Scientist: An arginine on one strand of the target sits against the first two heavy-chain loops of our antibody Fv. The target is a bacterial inorganic diphosphatase, and I number each chain sequentially, with HC for heavy and LC for light.

Target: MIKVFIQDEAGSYDRNLHNEKTLEYKSTFRISRPYPYPYGFIIGTSAEDKDNVDCYVITNERLKTGTIVECEPIGLLEQVEDGEVDHKILAVIPGEDSELGEGLLEVFRDFISHVLGKRASVGRLLPREAALRHIQAFRDA

Starting Fv: VH: QVQLQESGPGLVKPSQTLSLTCTVSAYSFTSDYDWNWIRQHPGKGLEWIGYITYSGFTVYNPSLKSRVTISRDTSKNQFSLKLSSVTAADTAVYYCARTDVEDGRSSWGQGTTLTVSS VL: DIQMTQSPSSLSASVGDRVTITCRASQNIHKFLAWYQQKPGKVPKPLIYSASSLDSGVPSRFSGSGSGTDFTLTISSLQPEDVATYFCHQYIRYPFTFGAGTKLELK

Colleague: That arginine is Arg124. The HC covers it and the neighbouring strands, while the LC lies along the helix carrying target Arg133 and Gln136. Every structure and outcome here is a computational prediction, with nothing measured. Each step is compared with the template, the best design so far.

Scientist: What does HC V101A do, in CDR-H3?

Colleague: It is predicted to bind worse. HC Val101 packs against target Leu126, and its backbone hydrogen-bonds to Arg133. The alanine variant has no reliable pose, so I can only infer that this design misses the larger side chain. The template stays.

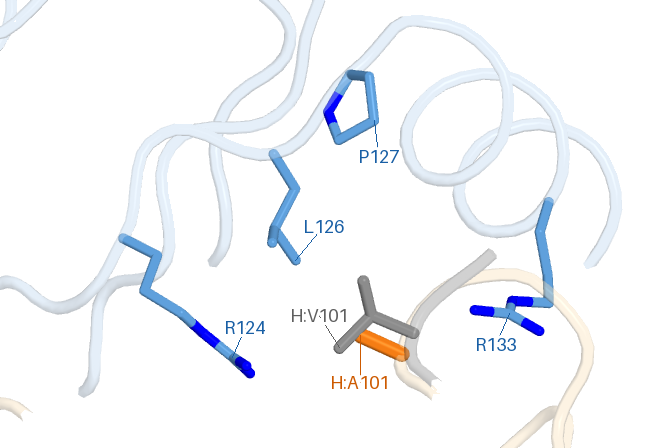
HC V101A near target Arg124, Leu126, Pro127 and Arg133, with the old side chain gray, the new one orange and target residues blue. Here and below, any dashes link polar atoms that lie close in one sampled model; only those that persist from model to model count as bonds in the text.

Scientist: And HC D34A, in CDR-H1?

Colleague: It is predicted to be strongly deleterious and is dropped. HC Asp34 forms a salt bridge with target Arg124, though it also lies near the like-charged Glu78. Alanine removes both interactions, and the complex can't be placed with confidence. In this setting, the attraction seems to outweigh the repulsion.

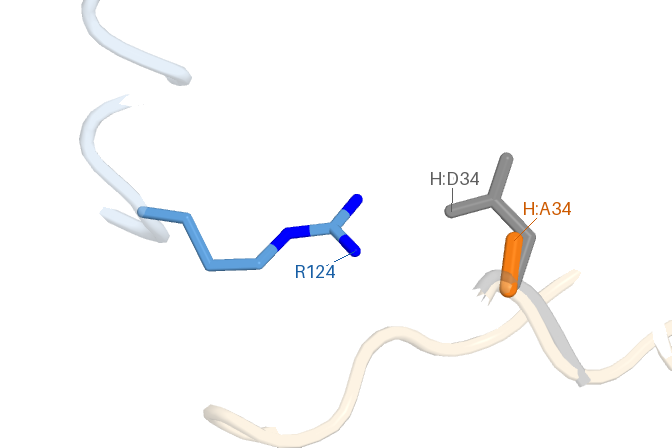
HC D34A, laid onto the template's pose, beside target Arg124.

Scientist: How about HC S31F/Y33F/S55G with LC Y91K?

Colleague: The set is inferior by the score, so none of it is kept. In the template, HC Ser31 and Tyr33 make backbone hydrogen bonds to target Arg124, HC Ser55 grazes Arg109, and LC Tyr91 grazes Arg133. A lysine near that arginine could be repelled, but the pose is uncertain and no single substitution can be blamed.

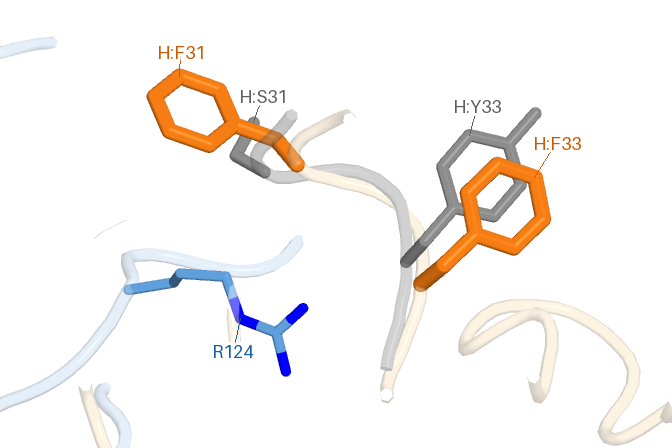
HC S31F/Y33F beside target Arg124.

Scientist: What happens with HC T53V, in CDR-H2?

Colleague: It is predicted to bind far better and becomes the template. Both side chains rest against target Arg124, but valine has a methyl where threonine has a hydroxyl, which may suit the aliphatic stretch of the arginine. Elsewhere, HC Tyr51 gains a hydrogen bond to target Glu78, and HC Val59 loses contact with Val85.

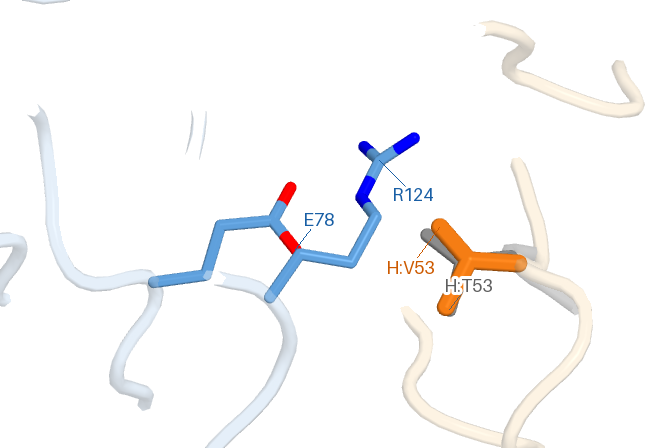
HC T53V with target Glu78 and Arg124.

Scientist: And LC F32Y, in CDR-L1?

Colleague: This one is predicted to be beneficial, and it is carried forward. LC Phe32 lies against target Arg133 and Gln136. Tyrosine keeps the packing on Arg133 and hydrogen-bonds to Glu129 and Gln136. The added hydroxyl probably pays because the helix offers polar partners within its reach.

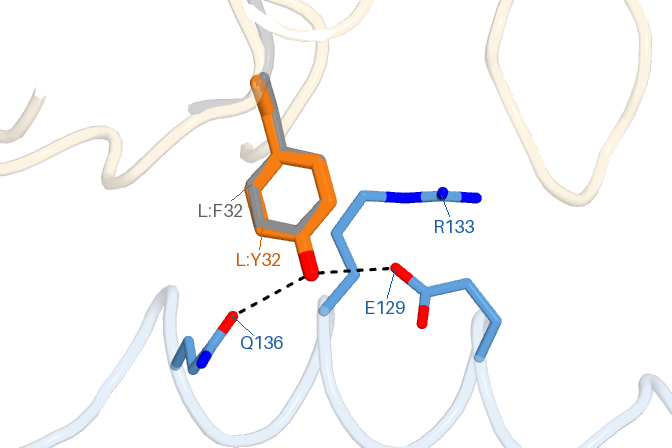
LC F32Y with target Glu129, Arg133 and Gln136.

Scientist: What does HC D34A do on this template?

Colleague: It is predicted to bind much worse, and the template is unchanged. Alanine can't form the salt bridge with target Arg124, and again no dependable pose emerges. HC Val53 and LC Tyr32 apparently don't make up for the loss.

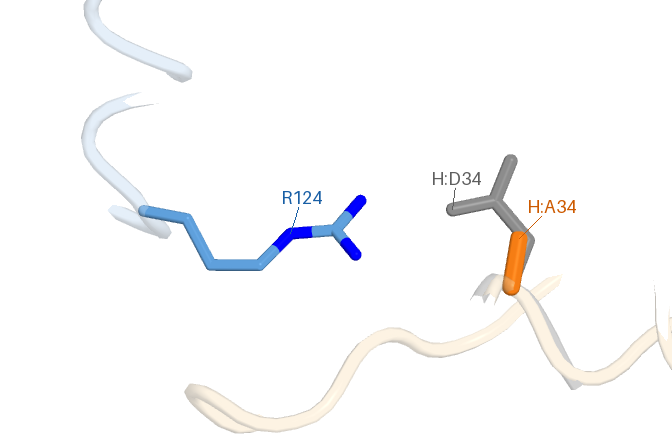
HC D34A superimposed on the template's pose, with target Arg124.

Scientist: What about LC Y91T, in CDR-L3?

Colleague: It is predicted to be neutral, so the tyrosine stays. Both residues only brush target Arg133, which suggests that the ring contributes little in this template.

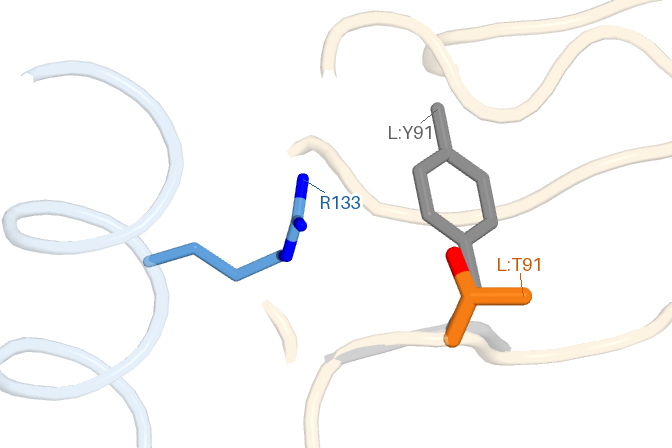
LC Y91T next to target Arg133.

Scientist: How does HC F57I fare, in CDR-H2?

Colleague: By the score it is inferior, and it isn't kept. HC Phe57 spreads over target Glu78, Gln79, Val80, His87, Ser121, Val122 and Gly123. Isoleucine reaches only Glu78, Val80 and Ser121, so a branched side chain seems to cover this patch less well than a flat ring. The hydrogen bonds from HC Tyr51 to Glu78 and from LC Tyr94 to His87 also go, although HC Val101 gains packing on Pro127 and LC Tyr91 on Arg133.

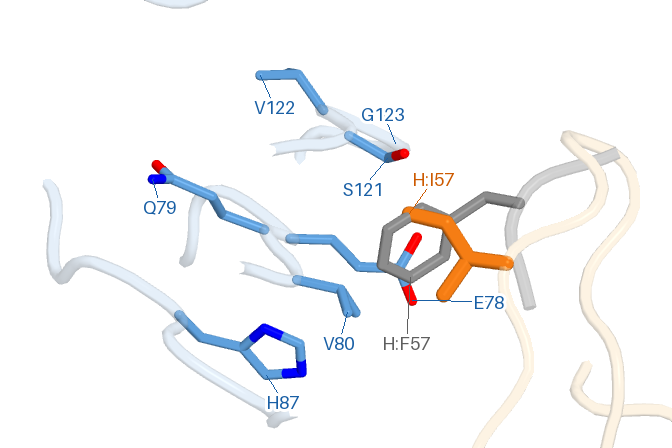
HC F57I against target Glu78, Gln79, Val80, His87 and Ser121 to Gly123.

Scientist: And HC D34N/F57M together with LC Y32K/Y91K?

Colleague: That combination is predicted to bind far worse and is discarded. It removes the charge that pairs with target Arg124, the ring over the strands and the tyrosine that bonds to the helix, and it puts lysines at positions near Arg133. Any of these might hurt, and there is no trustworthy pose to help separate them.

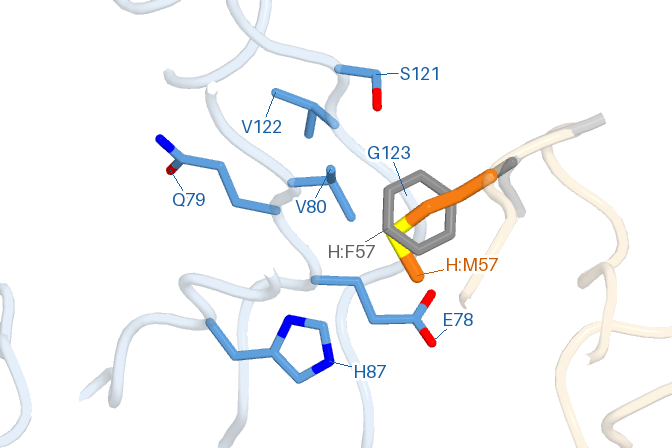
HC F57M, laid onto the template's pose, with target Glu78, Gln79, Val80, His87 and Ser121 to Gly123.

Scientist: What about HC F57H?

Colleague: It is predicted to be strongly deleterious, so phenylalanine remains. Histidine covers much of the same patch and hydrogen-bonds to target Ser121, but no longer packs on His87 or Val122. HC Val101 gains contact with Pro127, while HC Lys65 loses a hydrogen bond to the Gly83 backbone and LC Arg93 loses its salt bridge with Glu48. I infer that a smaller, polar ring fits poorly here, even with a new hydrogen bond.

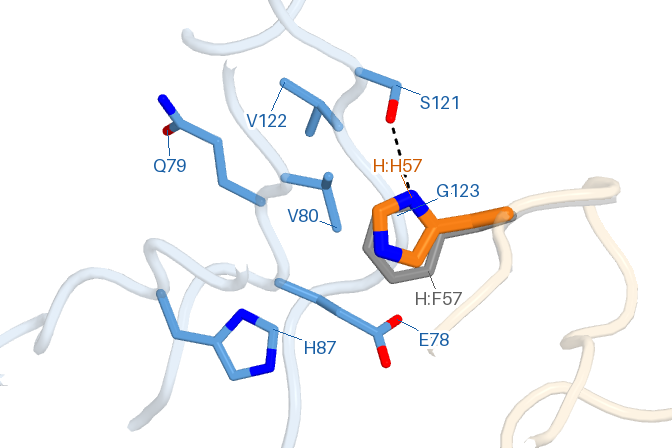
HC F57H against target Glu78, Gln79, Val80, His87 and Ser121 to Gly123.

Scientist: What comes of HC S31D/D34A/V101A/G104L?

Colleague: It is predicted to bind better, and the whole set enters the template. HC Asp31 and Ala34 are only marginally in touch with target Arg124, so the backbone hydrogen bond and the salt bridge are gone, as is the like charge near Glu78. HC Ala101 packs on Pro127, giving up valine's contacts with Leu126 and Arg133. HC Leu104 lies against Arg133, where glycine made no steady contact. HC Glu102 also gains packing on Glu129, LC Tyr32 on Gln136 and LC Tyr91 on Arg133.

Scientist: How does that square with HC D34A and V101A on their own?

Colleague: Each is predicted to be deleterious alone in earlier templates, so context matters. Closer packing along the target helix may compensate, or HC Asp31 may keep some negative charge near Arg124. Neither HC S31D nor G104L is tested singly, so neither gets the credit.

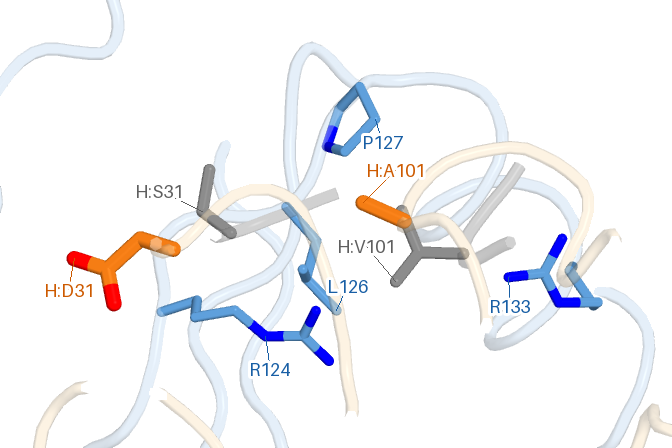
HC S31D/V101A with target Arg124, Leu126, Pro127 and Arg133.

Scientist: And going back with LC Y32F?

Colleague: The reversion is predicted to bind worse, so tyrosine is retained. Phenylalanine still packs on target Arg133 and Gln136 but can't make the hydrogen bond to Gln136. The contact of HC Val59 with Val85, present again in this template, also goes, as does the bond from LC Tyr94 to His87. The hydroxyl is now favored in two backgrounds, with Gln136 as its partner in both.

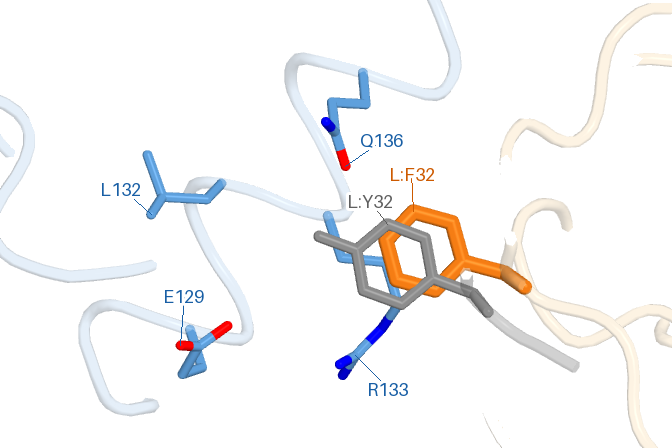
LC Y32F with target Glu129, Leu132, Arg133 and Gln136.

Scientist: What does HC F57Y do?

Colleague: It is far inferior by the score, and the template stands. HC Phe57 sits on target Glu78 to Val80 and Ser121 to Gly123, whereas the tyrosine variant has no well-defined pose. Perhaps the ring fits too closely to leave room for a hydroxyl.

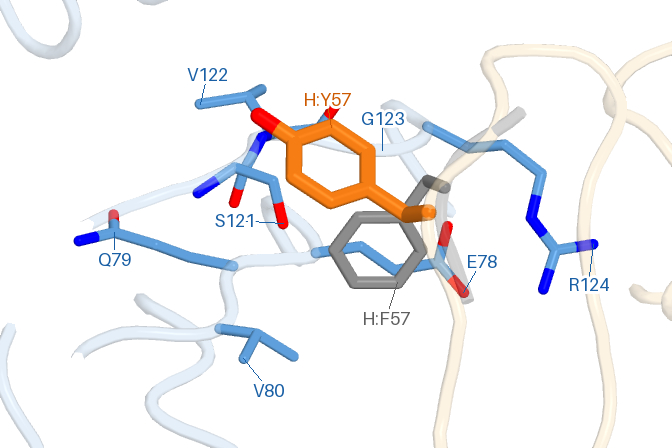
HC F57Y, laid onto the template's pose, with target Glu78 to Val80 and Ser121 to Arg124.

Scientist: How about LC R93M, in CDR-L3?

Colleague: The predicted effect is neutral, and arginine stays. In this template LC Arg93 packs on target Phe138 and lies near the like-charged Lys50, without its earlier salt bridge to Glu48. Methionine removes that charge and packs on both Ala137 and Phe138. It looks like an improvement, and the contacts don't explain why none appears.

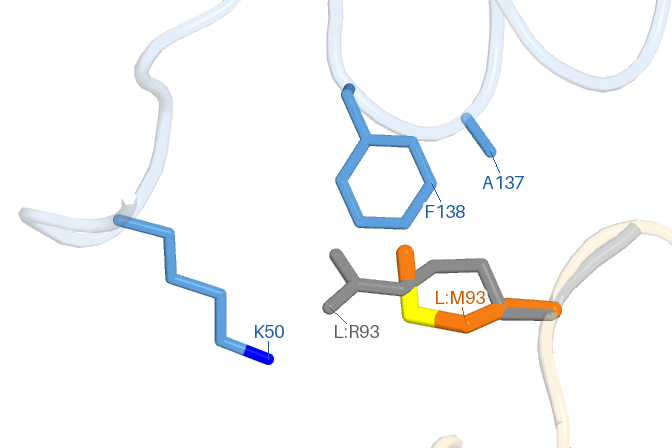
LC R93M with target Lys50, Ala137 and Phe138.

Scientist: And HC V53P?

Colleague: It is predicted to bind much worse and is set aside. HC Val53 packs against target Arg124, and the proline variant can't be positioned reliably. Proline restricts the backbone and has no amide hydrogen, so it may distort CDR-H2, which also carries Tyr51 and Phe57.

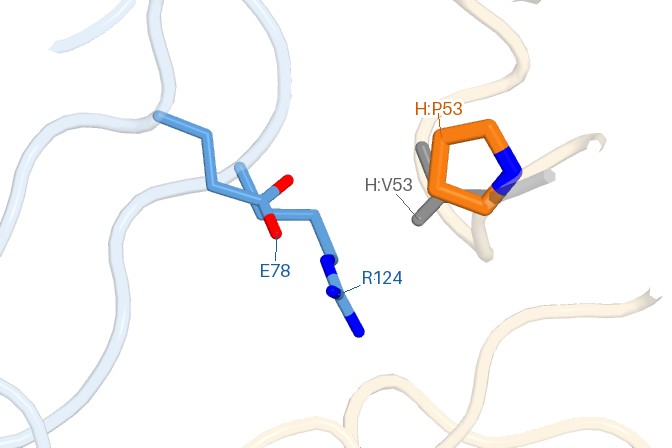
HC V53P with target Glu78 and Arg124.

Scientist: Which design is best overall?

Colleague: The one with HC S31D/D34A/T53V/V101A/G104L and LC F32Y. It is predicted to bind far better than the start, with a confidently modelled interface.

Its sequence is: VH: QVQLQESGPGLVKPSQTLSLTCTVSAYSFTDDYAWNWIRQHPGKGLEWIGYIVYSGFTVYNPSLKSRVTISRDTSKNQFSLKLSSVTAADTAVYYCARTDAEDLRSSWGQGTTLTVSS VL: DIQMTQSPSSLSASVGDRVTITCRASQNIHKYLAWYQQKPGKVPKPLIYSASSLDSGVPSRFSGSGSGTDFTLTISSLQPEDVATYFCHQYIRYPFTFGAGTKLELK

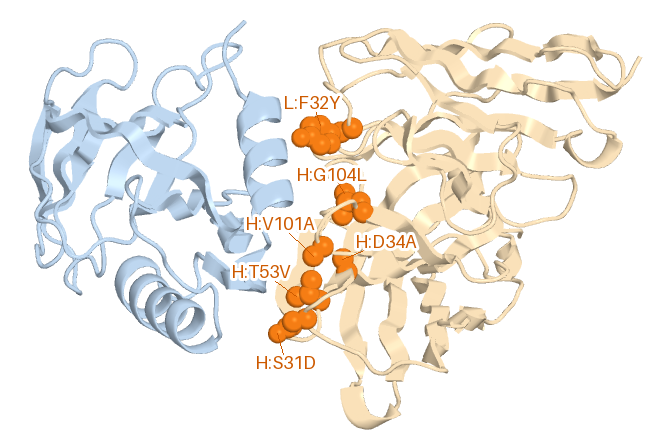
The whole final complex, with the target pale blue, the binder pale orange and the side chains that differ from the start as orange spheres.

Scientist: So what does this target want from a binder?

Colleague: On the target's strands, the predictions favor phenylalanine at HC 57 and valine at HC 53 against Arg124, with HC Tyr51 bonding to Glu78. Along the target's helix, they favor tyrosine at LC 32, its ring on Arg133 and its hydroxyl toward Gln136. In the best design, HC Glu102 and Leu104 also engage Arg133, LC His30 and Ile92 meet Gln136, and LC Tyr94 reaches Val85 and His87. LC 91 and 93 seem more tolerant, accepting threonine and methionine respectively.

The predictions argue against isoleucine, histidine or tyrosine at HC 57 and proline at HC 53. They also argue against trimming HC Asp34 or Val101 to alanine in isolation, since those substitutions are favored only together with HC Asp31 and Leu104.